The ferredoxin subunit of the bacterial naphthalene 1,2-dioxygenase system presents an awkward mixture of chemistries. Loops rich in glycine, proline and cysteine lie beside exposed aromatic rings and scattered charges, so a binder has to cover nonpolar patches without stranding the polar groups between them.

The target sequence is: MTGPVWVPTIDDTKVREGAYAAVFPMGLGVLLVRVGGDLFAIANKCAHMGCPLEGGKLEGHVLTCPCHDWRFDVRTGALLDAPEVAVATFPLKVEDGKIHVRVGEE

The starting design, a 91-residue minibinder, is: PEFKALIFEEYPNSYILTAMYINKEGEYTVARITLFVDSKGNEEYQVNNFVVDSEEQLEENLKHALKRGREASGSEEKVKELLEKLEKVLQ

The two are predicted to dock like this:
């Protein structure tokens, strides 16, 4: 078992405004989302049935899961209608033009 | 573009086609088109694409798409419809 680590992923420029990219740091599915110039990282797995969020509809900060239309705020990972239900979020940093994601259990 | 993989996923309110290919710049690319269908039958398309840094990351995207869907042929009617829409957007 390893503690949390920073894993380099893709270039910062490869995640466009209003778009998202799926990356797999240490095999963990993470969705990188850019909205309003800000970058967010959430688990690429819907809290309901484990469907991928990477097929979802992004409107503002709200990502709608393609399976059953559950809506998540990408800033917090929280389900809009029930914020106690959430997908994981991940710390990010941009270093040398690459997005680094912190993954692993603390 | 010549697609290296097409993965089709079907859900109660949507269909997803994932296409993996090499773009004109020689970069590995994942493109996804989602068709949302509401209870009245209205259709809405969402397209998202991104470049990955390596063949390994392309393989991870493929592996995860296959957990939810199936490899598909461009000759299947719904797949062909989605692929035509996707290609138009990627132009």
């Amino acid at each position: 078992m390893t503690g949390p680590v920073w894993v380099p992923t893709i270039d910062d420029t490869k995640v466009r405004e209003g778009a998202y990219a799926a990356v797999f740091p240490m095999g963990l599915g993470v969705l990188l989302v850019r909205v309003g110039g800000d970058l967010f990282a959430i688990a690429n797995k819907c809290a309901h049935m484990g469907c991928p969020l990477e097929g979802g509809k992004l409107e503002g900060h709200v990502l709608t899961c393609p399976c059953h239309d559950w809506r998540f705020d990408v800033r917090t990972g929280a389900l809009l209608d029930a914020p106690e239900v959430a997908v994981a979020t991940f710390p990010l940093k941009v270093e040398d033009g690459k997005i680094h994601v912190r993954v692993g259990e603390e | 573009p010549e697609f290296k993989a097409l993965i089709f996923e079907e859900y109660p309110n949507s269909y997803i086609l994932t296409a993996m290919y090499i773009n004109k710049e020689g970069e590995y690319t994942v493109a996804r088109i989602t068709l949302f269908v509401d209870s009245k039958g209205n259709e809405e398309y969402q397209v998202n694409n991104f470049v990955v840094d390596s063949e390994e990351q392309l393989e991870e995207n493929l592996k995860h798409a296959l957990k939810r869907g199936r490899e598909a042929s461009g000759s299947e009617e719904k797949v062909k419809e989605l692929l035509e829409k996707l290609e138009k957007v990627l132009q």

The structures and the effect of each edit on binding are computed predictions, not measurements. At the start, the binder's sheet lays Tyr11, Ile16 and Phe36 against the target's cysteine-bearing loops, and Asn48 and Phe50 along the target strand from Tyr20 to Ala22. The binder's first helix covers target Phe24 and Pro52. Each step edits the parent, meaning the best design so far.

The first step changes Pro12 to Glu, Asn49 to Met and Val79 to Ala, and predicted binding stays about the same. Glu12, in a loop, gains a hydrogen bond to target His68, while Met49 on the fourth strand gives up the bonds to target Arg16. Position 79, in the second helix, lies outside the interface. Gain and loss may cancel, or neither may matter much. The edits are dropped.

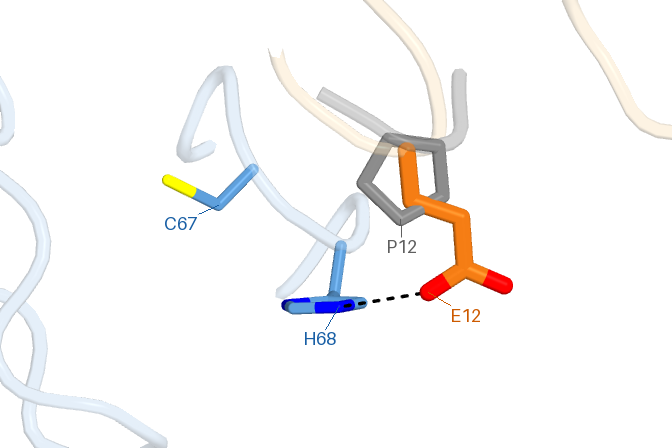
Pro12 to Glu beside target Cys67 and His68, with the old side chain gray, the new one orange and the target's residues blue. Only one of the repeated predictions is pictured each time, with dashes for its possible hydrogen bonds; the text follows the consensus of the predictions, so the two can differ.

Pro12 to Glu comes next with Glu44 to Thr and Gln46 to Ser, again with no appreciable change in predicted binding. This time Glu12 only grazes target His68. On the fourth strand, Thr44 loses the salt bridge to target Lys57, and position 46 stays marginal. That bridge seems dispensable here, and the starting design remains the parent.

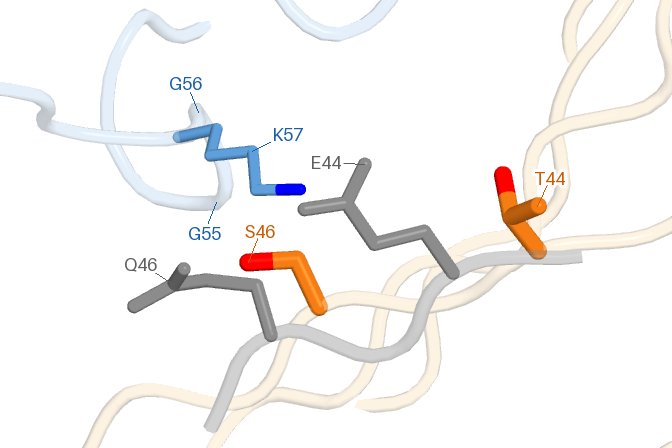
Gln46 to Ser and Glu44 to Thr near target Gly55, Gly56 and Lys57.

Phe36 to Asp, made alone, is predicted to impair binding severely. From the third strand, the phenyl ring rests on target Gly56, Lys57 and Pro66, whereas the variant cannot be placed reliably on the target. A short carboxylate probably cannot cover this patch and is costly to remove from water. Phe36 stays.

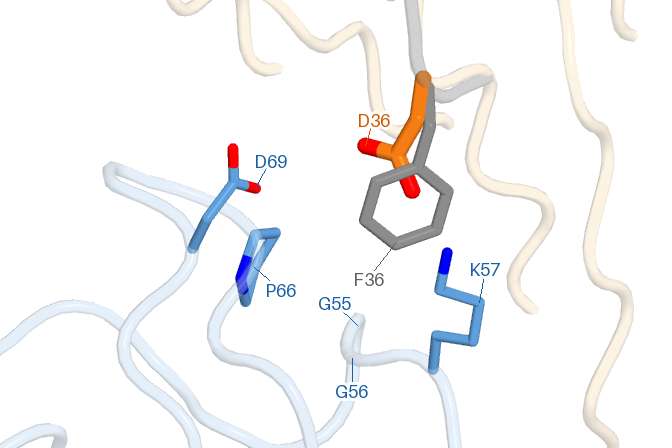
Phe36 to Asp, overlaid on the parent's pose, with target Gly56, Lys57 and Pro66.

In the first helix, Arg68 to His is predicted to improve binding. The arginine lies against target Pro52, and the histidine reaches target Cys51 as well. One turn away, binder His64 gains contact with target Pro52 and a hydrogen bond to target Glu54. A compact ring may seat the helix against this loop better than a long, flexible cation does. This variant becomes the parent.

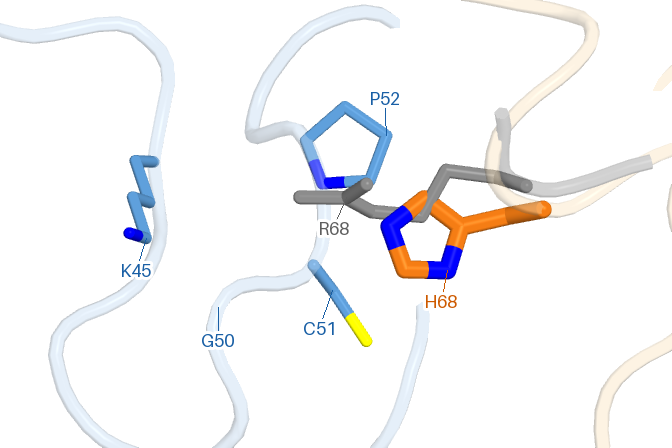
Arg68 to His beside target Gly50, Cys51 and Pro52.

Together, Arg32 to Asn, Val51 to Phe and Asn61 to His bring a large predicted improvement in binding. Asn32, on the third strand, replaces a salt bridge to target Glu54 with a hydrogen bond. His61, in the first helix, stays against target Phe24 and trades a bond to the backbone of target Ala22 for one to Glu54. Phe51, on the fourth strand, offers target Lys14 a broader surface than valine does.

Nearby, binder Phe50 shifts from target Ala22 toward Tyr20, and binder Glu27 loses its salt bridge to target Lys14. Holding one carboxylate from both sheet and helix is a plausible source of the gain, but no single edit can take the credit. All three pass into the new parent.

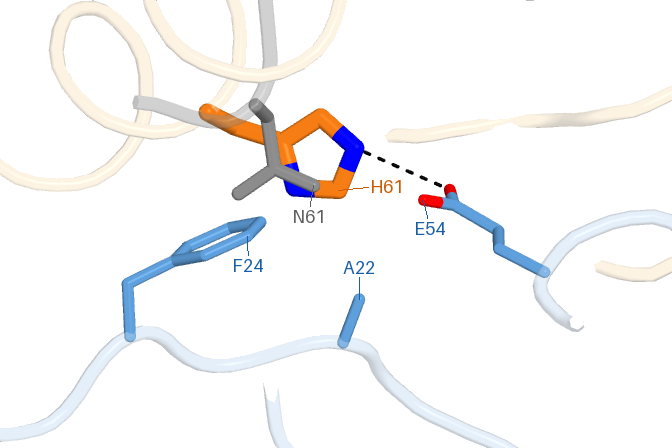
Asn61 to His with target Ala22, Phe24 and Glu54.

The next step, Pro12 to Leu with His61 to Met and His64 to Asn, is predicted to impair binding greatly. In the parent, Pro12 touches target His68, both helix histidines lie against target Phe24, and His61 bonds to target Glu54. The variant has no dependable binding geometry. Losing two rings and that bond is a likely cause, though the loop edit may contribute. The parent is kept.

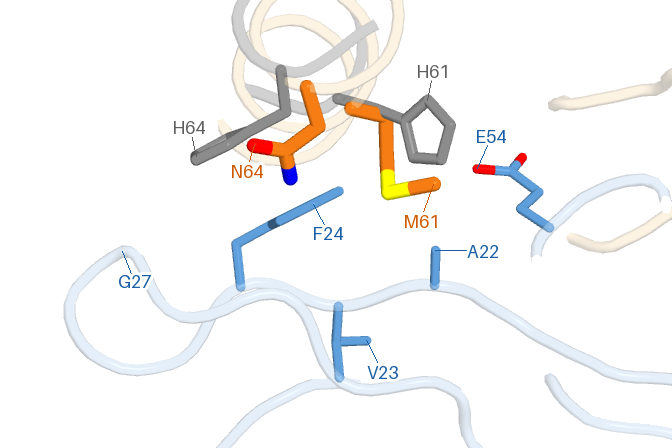
His61 to Met and His64 to Asn, overlaid on the parent's pose, near target Phe24, Gly27 and Glu54.

With Tyr11 to Arg, Asn32 to Tyr and His61 to Tyr, predicted binding is badly impaired. Arg11, on the first strand, keeps contact with target Cys51 and Cys67 and adds hydrogen bonds to the backbone of target Pro52 and Glu54. Tyr32 spreads over target Tyr20, Glu54 and Gly55 but loses the bond to the glutamate, which Tyr61 retains. The contacts mostly grow, so they do not readily explain the result. The edits are discarded.

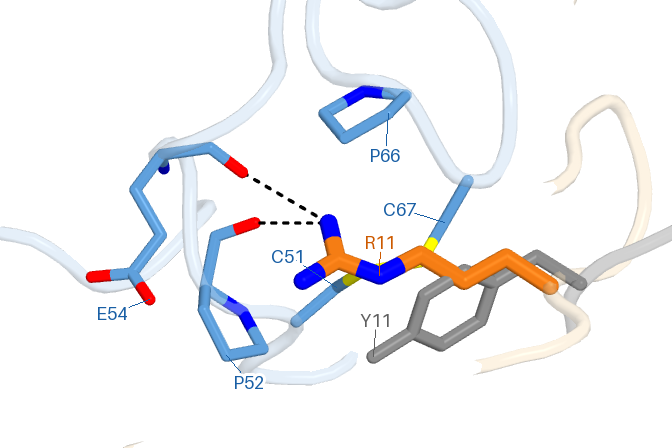
Tyr11 to Arg among target Cys51, Pro52, Glu54, Pro66 and Cys67.

Changing Phe50 to Gln, His61 to Ala and His68 to Arg is predicted to impair binding sharply. Gln50 bonds to the backbone of target Ala22 but leaves target Tyr20. Ala61 still touches target Phe24 but cannot bond to target Glu54, and Arg68 lies on target Cys51 and Pro52. Any of the three lost rings could matter, and the parent retains them all.

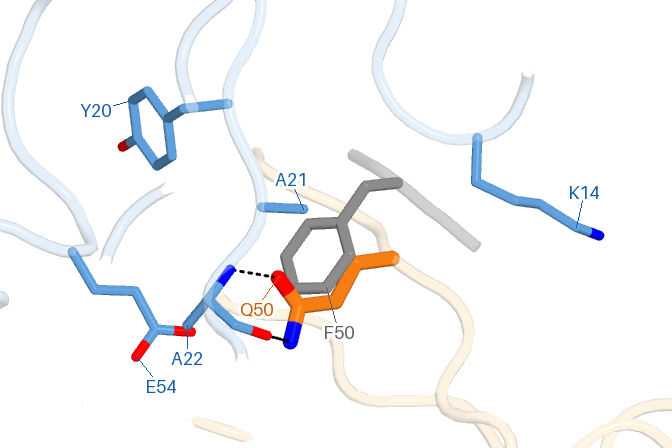
Phe50 to Gln beside target Tyr20, Ala21 and Ala22.

On its own, Asn48 to Leu produces a large predicted impairment of binding. Both side chains lie against target Tyr20, but only the amide can hydrogen bond to its backbone. Binder Phe50 also loses that tyrosine, and binder Phe36 loses target Pro66. Since leucine is similar in size, the likely lesson is that this polar bond holds the sheet in register. Asn48 is retained.

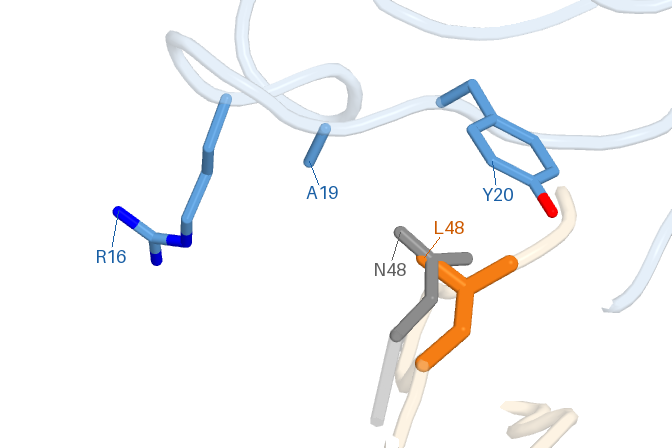
Asn48 to Leu with target Arg16, Ala19 and Tyr20.

Pro12 to His leaves predicted binding essentially unchanged. The proline rests on target His68, while the histidine only brushes that residue and target Cys67. As the glutamate variants also suggest, this loop position seems tolerant. The parent stands.

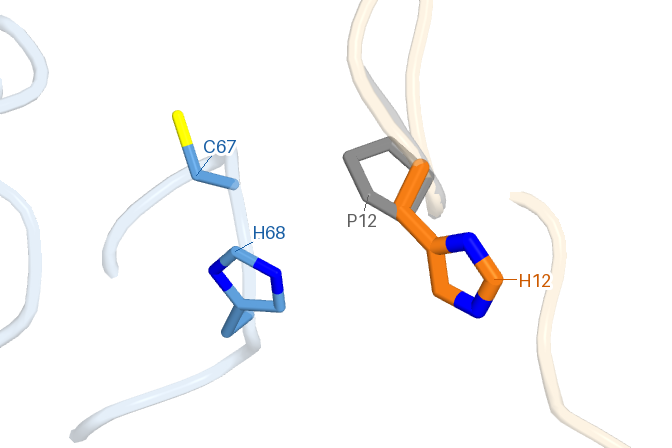
Pro12 to His near target Cys67 and His68.

Phe36 to Leu, Asn48 to Val and Phe50 to Lys are together predicted to impair binding heavily. The edits remove the ring on target Pro66, the amide bonded to the backbone of target Tyr20 and the ring over target Tyr20 and Ala21. No trustworthy complex emerges, so the damage cannot be apportioned, and none of them is kept.

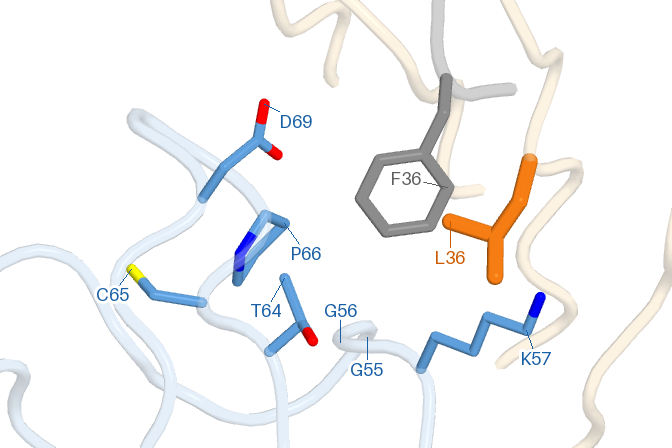
Phe36 to Leu with target Gly56, Lys57 and Pro66.

Next come Asn13 to Leu, Phe36 to Trp and Phe50 to Asn, which strongly impair predicted binding. Leu13, in a loop, exchanges a hydrogen bond to target Asp69 for simple contact. Trp36 preserves the phenylalanine's contacts and bonds to that aspartate itself. Asn50 bonds to the backbone of target Tyr20 but no longer packs against the residue. The new bonds apparently fail to repay what is lost, and the parent carries on.

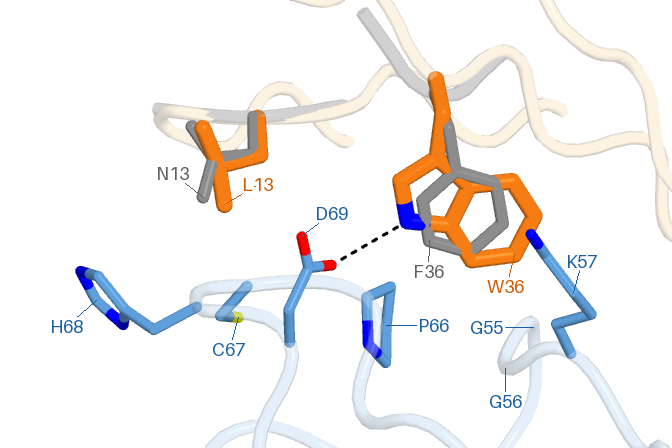
Phe36 to Trp and Asn13 to Leu around target Lys57, Pro66, His68 and Asp69.

Tyr11 to Phe, Phe50 to Asn and Phe51 to Tyr are predicted to impair binding by a wide margin. Phe11 still meets target Cys51 and Cys67, and Tyr51 still meets target Lys14, but Asn50 loses target Tyr20 and keeps only Ala21. Binder Val52 and Asp53 also come away from target Ile10. Position 50 is the natural suspect, although it is not tested alone. The variant is set aside.

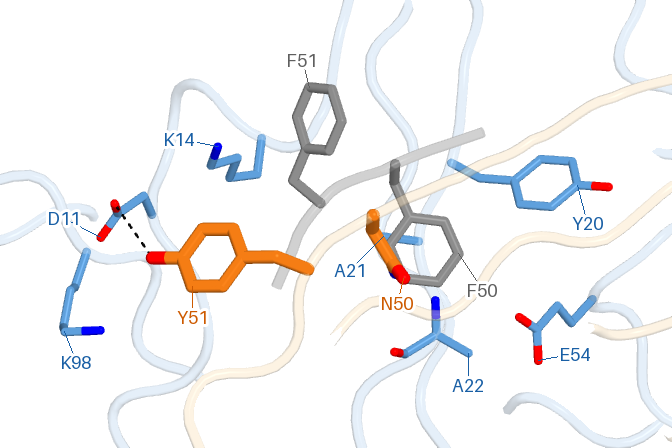
Phe50 to Asn and Phe51 to Tyr near target Lys14, Tyr20 and Ala21.

The single reversion of binder His68 to Arg greatly impairs predicted binding. Arginine keeps the contact with target Pro52 and adds a salt bridge to target Glu54, but binder Asn32 loses its hold on that glutamate. The arginine may be competing for a carboxylate that is already well served. Histidine, now favored in two backgrounds, stays.

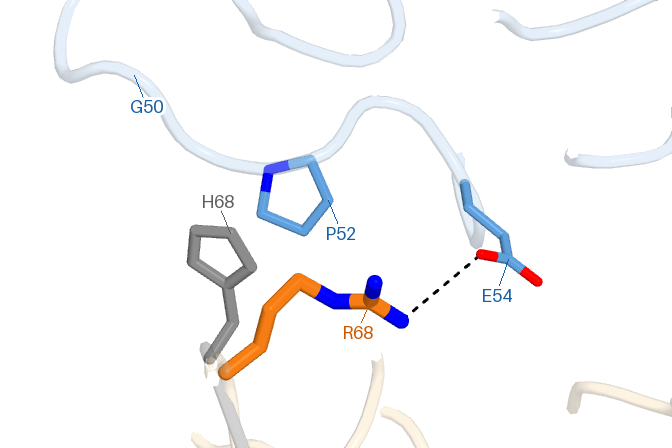
His68 to Arg with target Gly50, Pro52 and Glu54.

For Asp53 to Tyr, in the loop after the fourth strand, the prediction is severely impaired binding. The aspartate pairs with target Lys14 and Lys98 and bonds to the backbone of target Asp11, despite that residue's like charge. Tyrosine keeps contact with target Ile10 and finds the backbone of target Ala22, but forfeits both salt bridges. Charge probably matters more than bulk here, and Asp53 remains.

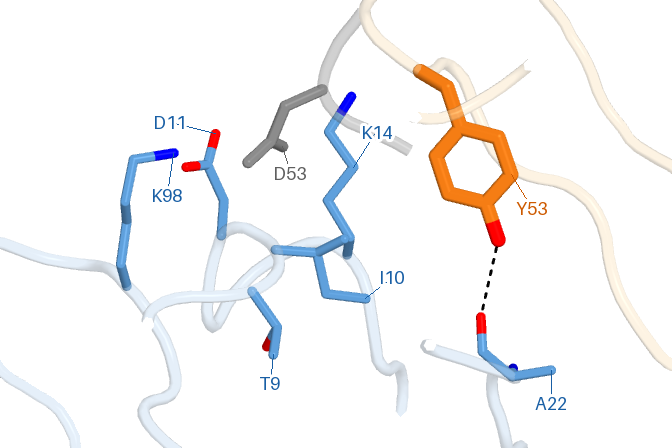
Asp53 to Tyr among target Ile10, Asp11, Lys14, Ala22 and Lys98.

Combining Ile16 to Ala, Phe50 to Leu and Gln57 to Ser is predicted to impair binding drastically. In the parent, Ile16 on the second strand touches target Pro66, Phe50 covers target Tyr20 and Ala21, and Gln57 in the first helix bonds to the backbone of target Thr9. With all three shortened, the binder's placement becomes uncertain, perhaps because too much contact surface goes at once. The parent is unchanged.

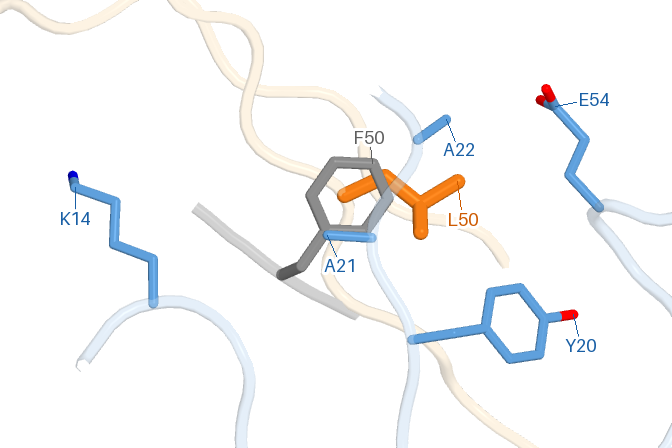
Phe50 to Leu beside target Tyr20, Ala21 and Ala22.

Phe36 to Tyr, Phe50 to Asp and His64 to Leu give a large predicted impairment of binding. They add a hydroxyl to the ring on target Pro66, put a charge where a ring covers target Tyr20, and remove the imidazole against target Phe24 and Gly27. The charge looks the least suitable, but without a reliable modelled complex that is conjecture. None is carried forward.

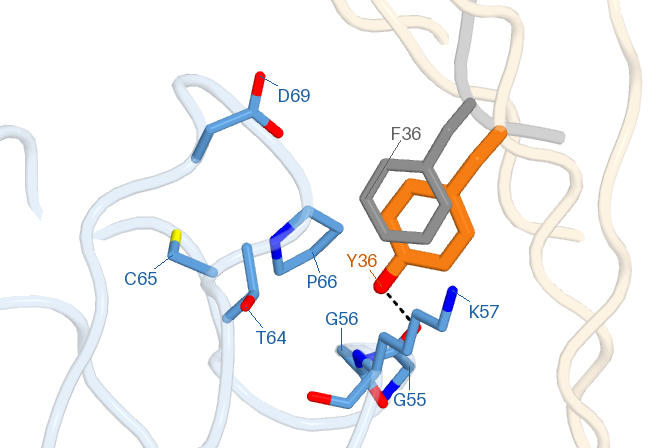
Phe36 to Tyr with target Gly56, Lys57, Pro66 and Asp69.

Asn32 to Lys, Asn49 to Arg and Glu81 to Ile are predicted to impair binding strongly. Lys32 turns the hydrogen bond with target Glu54 into a salt bridge. Arg49 loses the bond to target Arg16, possibly through repulsion, and position 81 in the second helix makes no lasting contact either way. Losing that bond is tolerated in the earlier Met49 variant, so the contacts leave the cause open. The edits are rejected.

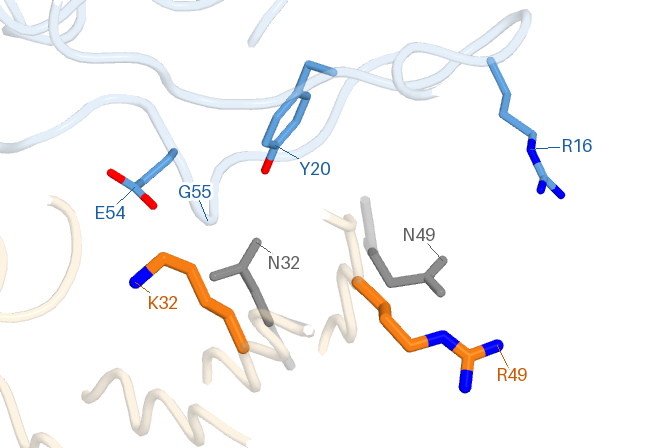
Asn32 to Lys and Asn49 to Arg near target Arg16, Tyr20, Glu54 and Gly55.

The best design overall carries Arg32 to Asn, Val51 to Phe, Asn61 to His and Arg68 to His. Its interface is modelled with confidence, and it is predicted to bind far better than the starting design.

Its sequence is: PEFKALIFEEYPNSYILTAMYINKEGEYTVANITLFVDSKGNEEYQVNNFFVDSEEQLEEHLKHALKHGREASGSEEKVKELLEKLEKVLQ

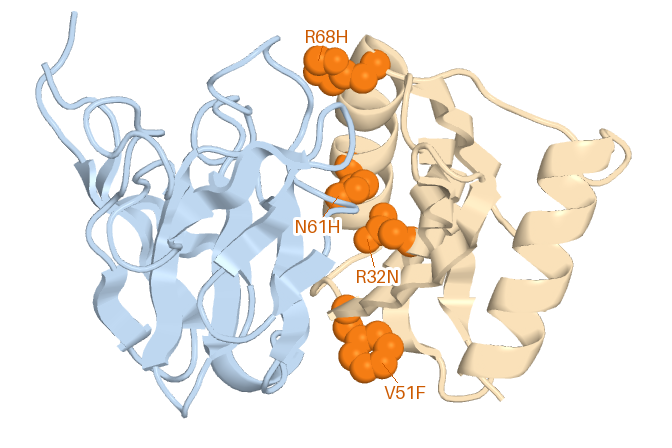
The whole final complex, with the target pale blue, the binder pale orange and the side chains that differ from the start as orange spheres.

The predictions favor a binder that lays rings on this target's exposed patches and secures them with short polar side chains. Single edits give the clearest support for Phe36 over target Gly56, Lys57 and Pro66, the Asn48 amide on the backbone of target Tyr20, the Asp53 carboxylate between target Lys14 and Lys98, and a compact His68 on target Pro52. Grouped edits point, less certainly, to Phe50 on target Tyr20 and Ala21, Phe51 on target Lys14, His61 and His64 around target Phe24, and hydrogen bonds from Asn32 and His61 to target Glu54.

Binder position 12 appears free to vary, as do 44 and 46 in the starting background. The predictions disfavor a carboxylate at 36, a nonpolar replacement at 48, loss of the charge at 53 and arginine at 68, and every variant lacking the ring at 50 fares poorly. An added salt bridge or a bulkier side chain offers no assurance of better predicted binding when it displaces a well-placed hydrogen bond.